Side-chain changes in an antibody Fv designed against a PqqD family protein

The target is a small PqqD family protein from Priestia megaterium, and the sequence used may be a single domain of it. The site spans strands, helices and loops, presenting exposed backbone alongside hydrophobic and charged side chains.

Target sequence: MNFQTSQNVVFTETDGEAVVLDIESGIYFGLDEVGVDIWKLIEQHGSSDKVKKNMLKMYDVQEEVLEVQLHTFLESLLEKGLITSV

Starting Fv sequence: VH: QVQLQQSGPGLVKPSQTLSLTCAISGDSITTLGVRWNWIRQSPSRGLEWLGRIRYSGSWKNDYALSVKSRITINPDTSKNQFSLQLNSVTPEDTAVYYCARSDANYFNAFDIWGQGTLVTVSS VL: DIQMTQSPSSLSASVGDRVTITCRASQTVDIYLAWYQQKPGKAPKLLIYAASNLQSGVPSRFSGSGSGTDFTLTISSLQPEDFATYYCQQSNSGTTFGQGTKVEIK

Predicted starting complex, target first:
């Protein structure tokens, strides 16, 4: 699946974590270090498969576990409008 | 639909170990961005965060300085549970103990709480 | 540790009143501030996170404001079910709670 970060958000990173502001709703969302990595990989690649492949290089995790966890996380971002499918 | 169910004994003798377990349903203990916490509440100290675990490729623990020398929080991924062990308890450890979920998206606020377990430390 | 101080420690108000509770941090917590409601014998319930975000399922009469060190929880029109103790909690550096504010309905 292909995604992009929403054009209606402001992303601010500090010390490996981030605050994302949805400028339409005025609601803040937080990202921890793993969430920031995923966000940046979406911006760089857009493909959920490429995000997964890059995360397997960064984290000592089984591919099957990561695939489930990444899918759940991306669906949450999509539901919140922080990313959009393309 | 996420629920936290606590279990463990409500009475512990001084100098022994307090042990509690929190079972997770409707979520996975390895969910990215989620932390699994223990918090206690007593009339004298109010709400007091004790520690947490989180999974980010490996397990990471953070403990409050006040209990760091005595506390252990362990995951059990096969049972989708996490535990609290607090060693060498005294009557000052008498409190209602809660497990709680926190989420980075909610700026580590505690959005789901267990039912609470009163633990009395008395001889 | 960041100390969280709530004011007032208790208050009495009538149904329909506007209630304001404040929380002050000993150093900045940015927007890493949450508000909880707790009724006797129950676990705390999340009302507000990120200083001003209303948690799903929480009535819109609850609102939060502030950033940095000074934060406010407002109940625009107090209801009988709002009798409870309210806590603030910071998560910018470690995790600490305020001492609580007890709200009694006249």
């Amino acid at each position: 699946m292909n995604f992009q970060t929403s054009q209606n958000v402001v992303f601010t990173e500090t010390d490996g974590e981030a605050v994302v502001l949805d400028i339409e709703s005025g609601i803040y969302f937080g990202l921890d270090e793993v969430g920031v990595d995923i966000w940046k990989l979406i911006e760089q690649h857009g493909s959920s498969d490429k995000v997964k492949k890059n995360m397997l290089k960064m984290y000592d995790v089984q591919e099957e576990v990561l695939e489930v966890q990444l899918h759940t996380f991306l669906e949450s971002l999509l539901e919140k409008g922080l990313i959009t499918s393309v | 639909q996420v629920q936290l169910q606590q279990s463990g004994p409500g009475l512990v003798k001084p100098s022994q170990t307090l042990s509690l377990t929190c079972a997770i349903s409707g979520d996975s203990i390895t969910t990215l961005g989620v932390r699994w916490n223990w918090i206690r509440q007593s009339p004298s100290r109010g709400l007091e965060w004790l520690g947490r675990i989180r999974y980010s490729g490996s397990w990471k623990n953070d403990y409050a300085l006040s209990v760091k020398s005595r506390i252990t929080i362990n995951p059990d991924t096969s049972k989708n549970q996490f535990s609290l062990q607090l060693n060498s308890v005294t009557p000052e450890d008498t409190a209602v103990y809660y497990c709680a979920r926190s989420d980075a998206n909610y700026f580590n606020a505690f959005d789901i709480w267990g039912q609470g377990t009163l633990v009395t430390v008395s001889s | 540790d960041i100390q969280m101080t709530q004011s007032p420690s208790s208050l009495s108000a009538s149904v329909g009143d506007r209630v304001t509770i404040t929380c002050r941090a000993s150093q900045t917590v940015d927007i890493y501030l949450a508000w909880y409601q707790q009724k006797p014998g129950k676990a705390p319930k999340l009302l507000i996170y990120a200083a001003s975000n209303l948690q799903s399922g929480v009535p819109s009469r609850f609102s939060g404001s502030g950033s940095g060190t000074d934060f406010t929880l407002t109940i625009s029109s107090l209801q009988p079910e709002d009798f409870a103790t309210y806590y603030c909690q910071q998560s910018n550096s470690g995790t600490t709670f305020g001492q609580g504010t007890k709200v009694e309905i006249k």

All structures and binding outcomes described here come from computational prediction, and none has been measured. Binder residues carry the prefix H: for the heavy chain or L: for the light chain, while target residues have no prefix. Numbering runs sequentially along each chain and follows no antibody scheme. Each round alters the baseline, the best design so far, and is compared with it.

In the starting design, CDR-H3 lies along a target strand, where H:N105 hydrogen-bonds to G30 and H:F107 rests against V19, Y28, F29 and G30. CDR-H1 meets D32, V34 and Q69, CDR-H2 reaches V61, and the light chain covers I27 and Y28.

Round 1 combines H:T31→I in CDR-H1 with L:Y49→W in the framework, and the calculation strongly disfavors the pair. Both original residues are peripheral, H:T31 grazing Q69 and L:Y49 grazing I27 and Y28. The variant cannot be placed reliably on the target, so its contacts offer no explanation. The starting design remains the baseline.

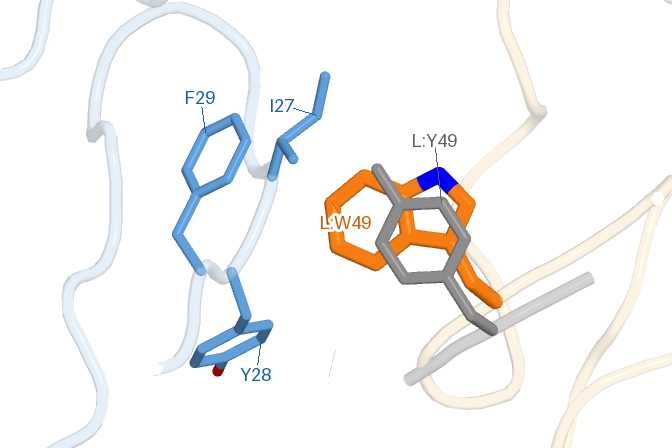
L:Y49→W beside I27, Y28 and F29, with the old side chain in gray, the new one in orange and target residues in blue. Dashes in these pictures mark polar contacts in a single prediction; some don't hold up in repeat predictions, and the text doesn't count them.

Round 2 introduces H:L32→I in CDR-H1 and H:G57→F in CDR-H2, which together are strongly favored. H:I32 keeps the leucine's contacts with V34 and Q69 and adds F73. Whereas H:G57 only skirts Y59 and D60, the phenylalanine settles among V34, M55, Y59, V61 and L66. Elsewhere, H:N105 gains K80 and H:Y55 leaves V61. Covering a hydrophobic patch with an aromatic ring is a plausible source of the gain, although this round does not separate the changes. Both enter the baseline.

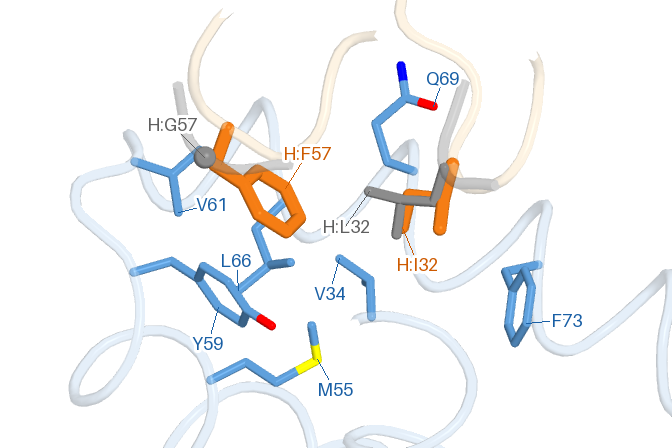
H:L32→I and H:G57→F with V34, M55, Y59, V61, L66, Q69 and F73.

In round 3, H:I32→S and H:Y106→R are strongly disfavored. In the baseline, H:I32 lies against V34, Q69 and F73, and H:Y106 of CDR-H3 against K80. Serine would give up nonpolar surface and arginine would put a positive charge near a lysine, but without a dependable model of the complex both explanations are conjecture.

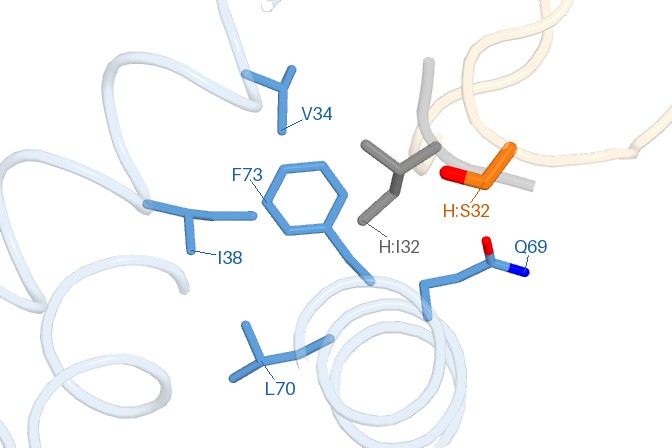
H:I32→S near V34, Q69 and F73.

Round 4 pairs H:R54→Y with H:F107→W, and the calculation disfavors them by a wide margin. H:R54 of CDR-H2 forms a salt bridge with E33 that tyrosine cannot make, and tryptophan may be too large for the place H:F107 occupies between V19 and residues Y28 to G30. The variant's position on the target is uncertain, and either change could be responsible.

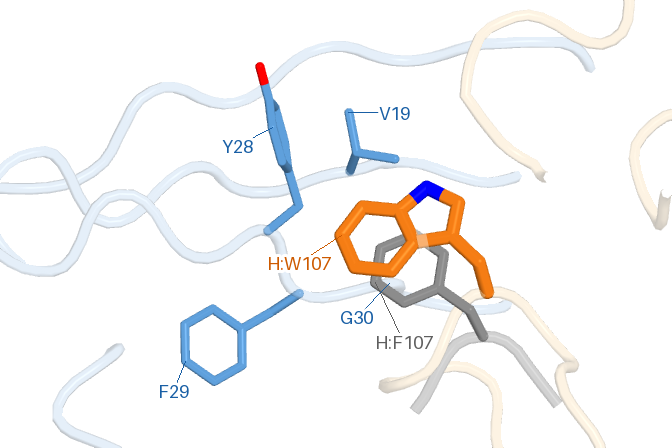
H:F107→W with V19, Y28, F29 and G30.

Round 5 makes H:T31→K and H:N105→E, a combination the calculation favors. H:K31 stays as marginal to Q69 as the threonine. H:E105 keeps the main-chain hydrogen bond with G30, gives up the asparagine's additional bond to that backbone, and gains packing against F29 and a salt bridge with K80. Meanwhile H:F57 picks up Q69 and H:I32 loses F73. The contacts suggest that the glutamate matters more, though its effect is not isolated. Both changes are carried forward.

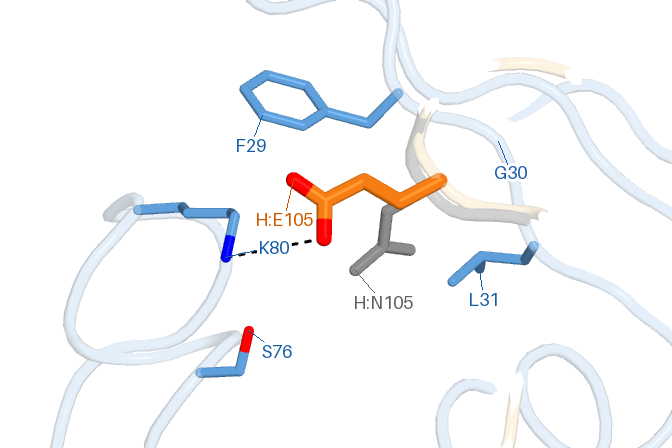
H:N105→E among F29, G30, S76 and K80.

The single change of round 6, L:I31→E in CDR-L1, is strongly disfavored. The isoleucine leans on Y28, whereas the glutamate finds no lasting partner, and L:N53 also loses its packing against I27. A carboxylate is probably a poor match for an aromatic ring on a target already rich in acidic residues.

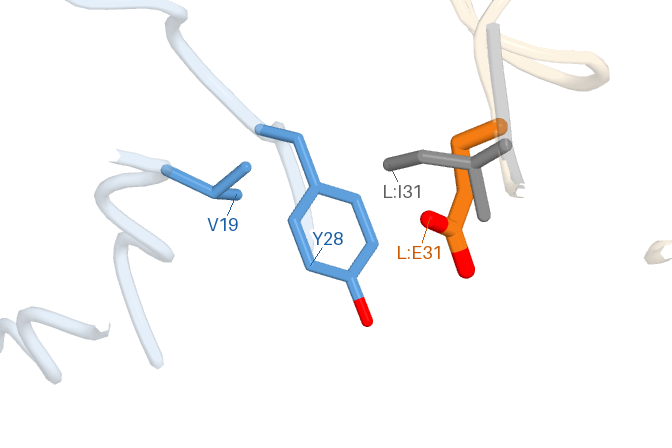
L:I31→E beside V19 and Y28.

Round 7 tries H:E105→D with L:N53→S, and the result is heavily disfavored. Aspartate retains the G30 backbone bond and the K80 salt bridge but, being one carbon shorter, no longer meets F29. In CDR-L2, serine loses the asparagine's packing against I27 and its hydrogen bond to the Y28 backbone. A new salt bridge from H:R35 to E17 evidently does not compensate.

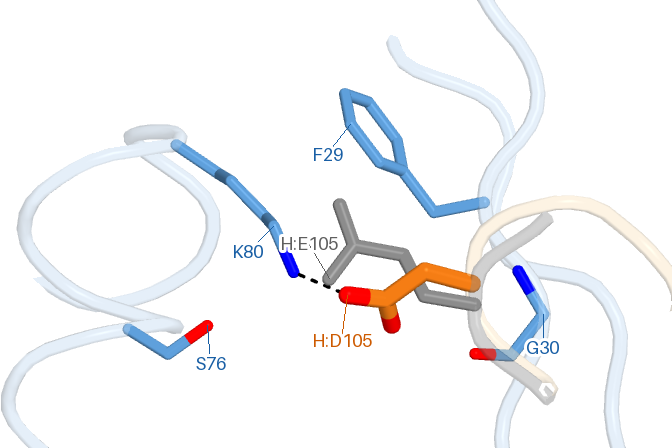
H:E105→D with F29, G30, S76 and K80.

In round 8, H:F57→I alone is strongly disfavored by the calculation. Of the patch covered by the ring, isoleucine reaches only Y59. H:T30 also loses a backbone hydrogen bond with Q69 and L:N53 slips off I27, while H:I32 gains F73 and H:R35 pairs with E17. This isolates the value of the phenylalanine and suggests that the patch calls for its reach and flat shape as well as its hydrophobicity.

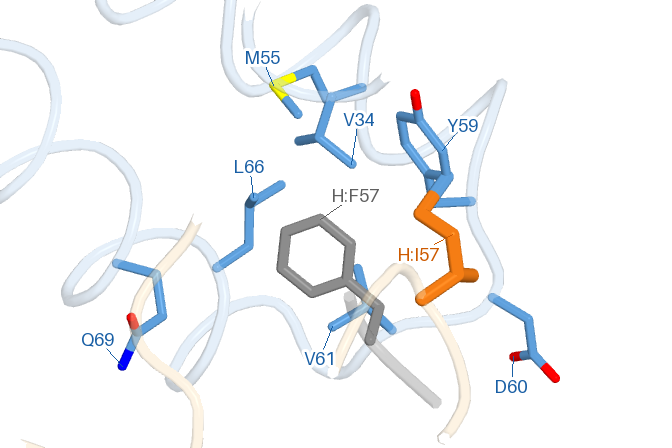
H:F57→I among V34, M55, Y59, V61, L66 and Q69.

Round 9 places H:A104→K in CDR-H3, and the calculation disfavors it. Alanine sits against D32. Lysine keeps that contact, extends to the target's L31 and forms a salt bridge with E17, and H:R54 gains a bridge to D32. These added contacts do not explain the outcome. The cost of confining a flexible, charged side chain and stripping away its water may outweigh them.

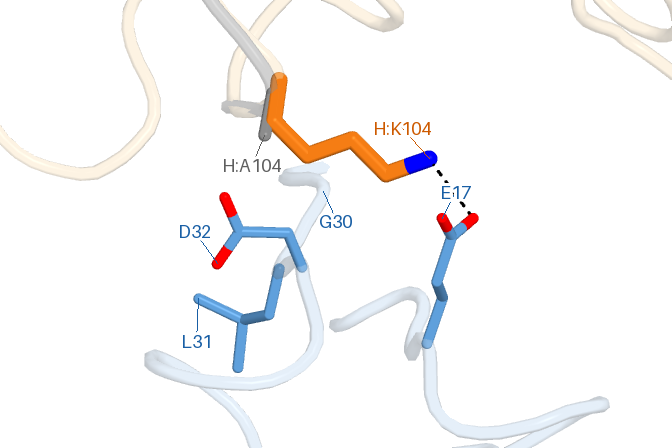
H:A104→K near target residues E17, G30, L31 and D32.

With L:I31→F and L:N53→Q in round 10, the calculation is essentially indifferent. L:F31 contacts V19 in place of Y28, while L:Q53 preserves the asparagine's interactions and adds packing against Y28. H:I32 also regains F73. Contact with Y28 thus passes from one loop to another, which may account for the even result. Neither change is adopted.

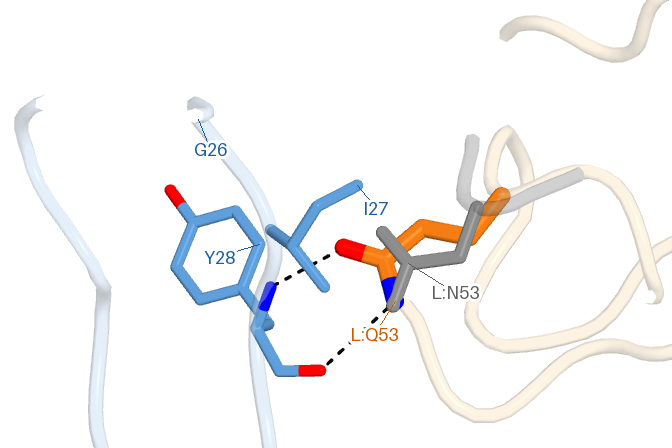
L:N53→Q alongside G26, I27 and Y28.

Round 11 combines H:E105→N with L:N53→S and is disfavored. Asparagine recovers its extra hydrogen bond to G30 but loses F29 and the K80 salt bridge, and the serine makes no persistent contact with the target. Round 7 has the same serine and the same baseline yet falls further, so in this setting asparagine appears to suit the position better than aspartate. Negative charge alone is therefore unlikely to be what H:E105 offers.

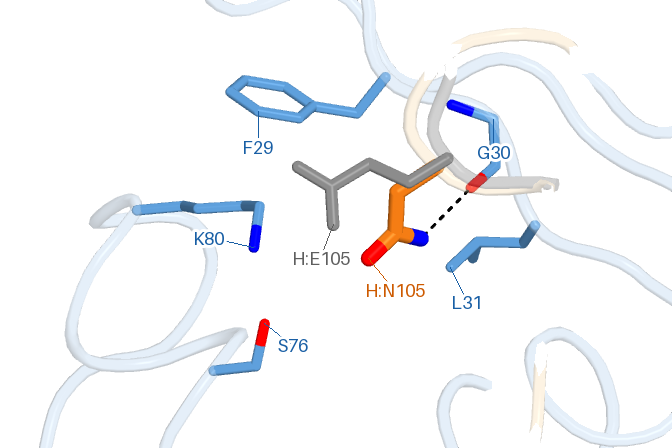
H:E105→N with F29, G30, S76 and K80.

H:F107→Y, the only change in round 12, is strongly disfavored. It adds just a hydroxyl to the ring that lies against V19, Y28, F29 and G30, yet no trustworthy arrangement of the complex emerges. A snug, nonpolar site with little room for extra atoms would account for this, and would also fit the tryptophan variant of round 4.

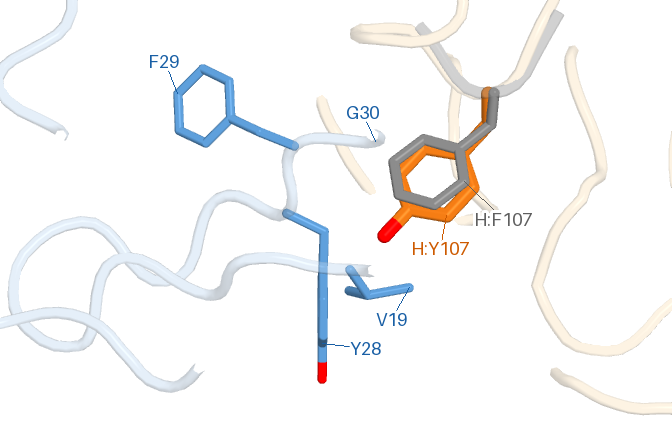
H:F107→Y beside V19, Y28, F29 and G30.

Round 13 brings together H:S56→V and H:A104→G, which the calculation disfavors sharply. In CDR-H2, the serine only brushes E33, V34 and Y59. Valine packs against V34, but H:F57 loses its own contact with that residue. Glycine, meanwhile, removes the methyl group resting on D32 and may loosen CDR-H3. The two effects cannot be told apart.

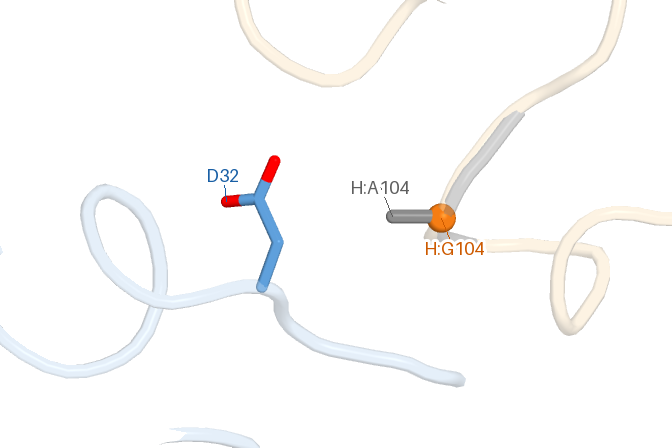
H:A104→G next to D32.

In round 14, L:I31→R is favored by the calculation and joins the baseline. Like isoleucine, arginine packs against Y28, and L:N53 now does so too. Its long side chain and flat, positively charged tip can lie well against an aromatic ring. A preference for positive charge would also agree with the glutamate result of round 6, although the arginine forms no salt bridge.

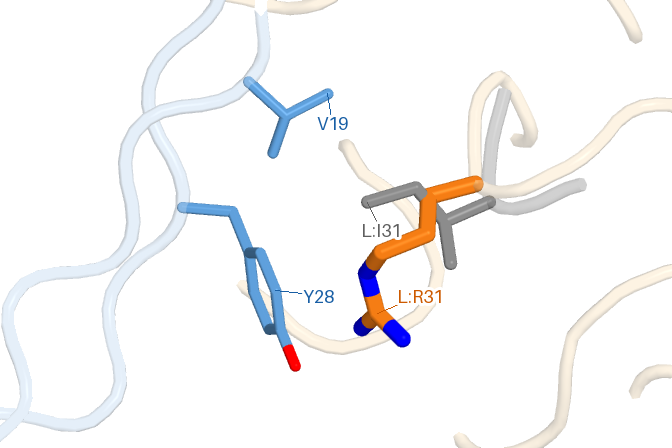
L:I31→R with V19 and Y28.

Round 15 tests L:R31→M, which is disfavored against this new baseline. Methionine still touches Y28, but the packing of L:N53 against Y28 and of H:R35 against D32 disappears. Since methionine is also long and flexible, length alone seems insufficient to replace the arginine.

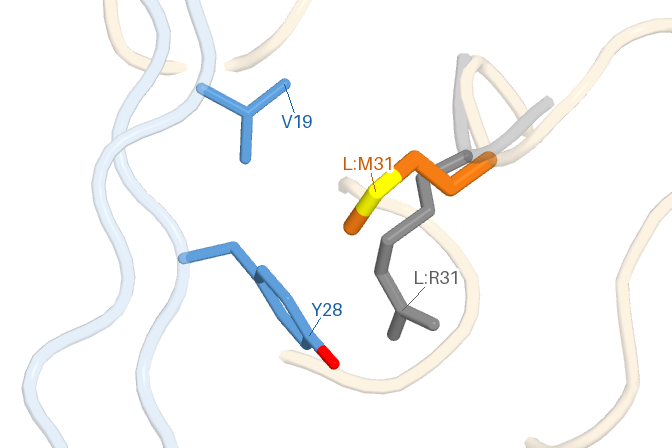
L:R31→M near V19 and Y28.

L:R31→V follows in round 16, and the calculation disfavors it as well. Valine keeps the Y28 contact, and L:Y32 and L:A50 gain packing against V19 and Y28, respectively. However, L:N53 no longer packs against Y28, and H:T30 loses a hydrogen bond to Q69. Isoleucine, methionine and valine all reach Y28 and all fall short of arginine, which points to a role for its charged group.

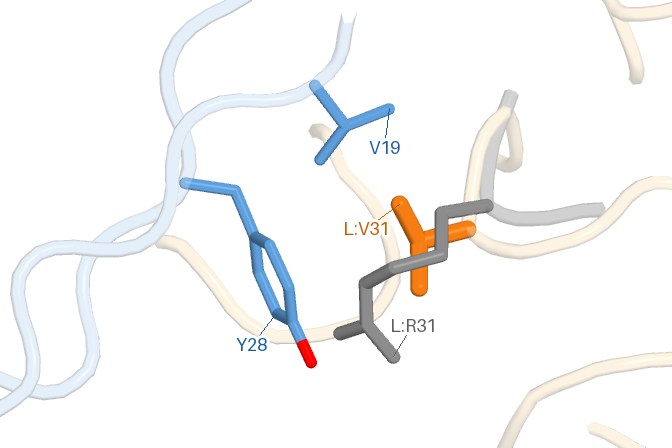
L:R31→V beside V19 and Y28.

Round 17 couples H:S56→L with L:Y32→G and is strongly disfavored. Leucine makes fuller contact with V34 than serine does, but glycine abolishes the hydrogen bond from the CDR-L1 tyrosine to E17. H:F57 also loses Q69 and H:R35 its packing against D32, while H:I32 gains F73. As in round 13, a larger neighbor may disturb H:F57, though the missing tyrosine could equally be the cause.

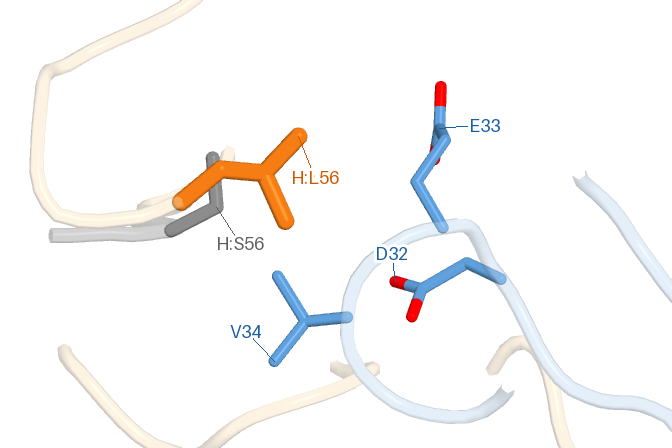
H:S56→L with D32, E33 and V34.

In round 18, H:I32→L and H:R35→Y, both in CDR-H1, are disfavored by the calculation. Leucine keeps Q69 and exchanges V34 for F73. Tyrosine scarcely reaches D32, with which the arginine forms a salt bridge, and the bridge between H:R54 and E33 is lost too. Leaving these adjacent acidic residues without their partners is a likely cost, but the leucine may contribute.

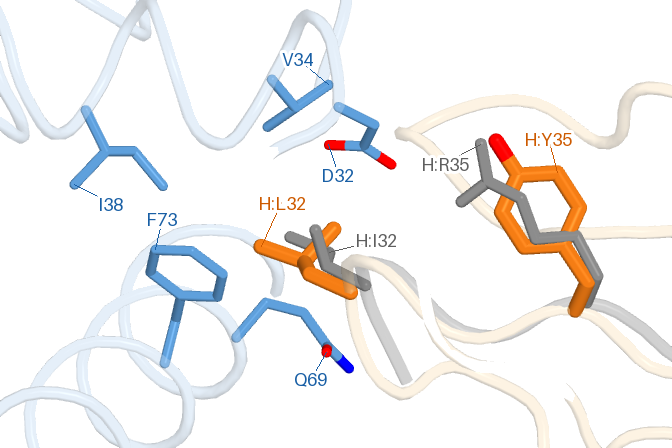
H:I32→L and H:R35→Y among D32, V34, Q69 and F73.

The best design overall is the baseline set in round 14, which carries H:T31→K, H:L32→I, H:G57→F, H:N105→E and L:I31→R. The calculation strongly favors it over the starting design and models its interface with confidence.

Final Fv sequence: VH: QVQLQQSGPGLVKPSQTLSLTCAISGDSITKIGVRWNWIRQSPSRGLEWLGRIRYSFSWKNDYALSVKSRITINPDTSKNQFSLQLNSVTPEDTAVYYCARSDAEYFNAFDIWGQGTLVTVSS VL: DIQMTQSPSSLSASVGDRVTITCRASQTVDRYLAWYQQKPGKAPKLLIYAASNLQSGVPSRFSGSGSGTDFTLTISSLQPEDFATYYCQQSNSGTTFGQGTKVEIK

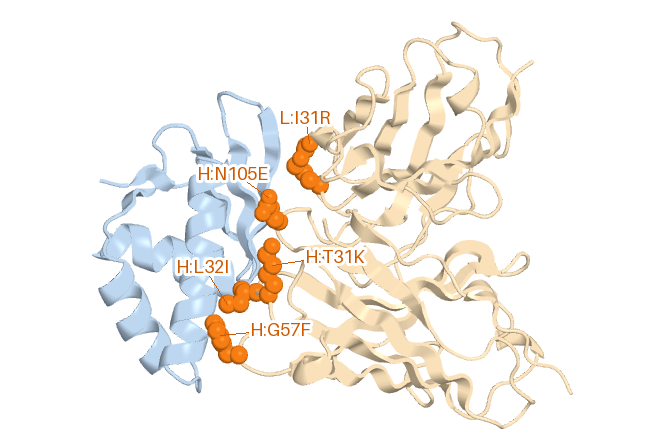
The whole final complex, with the target in pale blue, the binder in pale orange and the side chains that differ from the start as orange spheres.

Against this target, the predictions favor an interface built on two phenylalanines: H:F57 over the hydrophobic patch of V34, M55, Y59, V61 and L66, and H:F107 against V19 and residues Y28 to G30. They also favor arginine at L:31, beside Y28. Each of these preferences is supported by a change made on its own.

The evidence for the surrounding polar contacts is less direct. The favored design has a glutamate at H:105, long enough to meet both F29 and K80 while its backbone pairs with G30, and an amide side chain at L:53 bonded to the Y28 backbone. H:R35 and H:R54 answer the negative charges of D32 and E33, H:T30 and L:Y32 hydrogen-bond to Q69 and E17, and the nonpolar H:I32 covers V34.

The predictions argue against isoleucine at H:57, a hydroxyl on the ring at H:107, an acidic residue at L:31 and lysine in place of the small H:A104. With less certainty, since these changes come in pairs, they also discourage shortening H:E105 or L:N53 and adding bulk at H:S56. Extra contacts or salt bridges do not by themselves improve predicted binding, which appears to depend on how well each side chain's size, shape and charge fit its part of the site.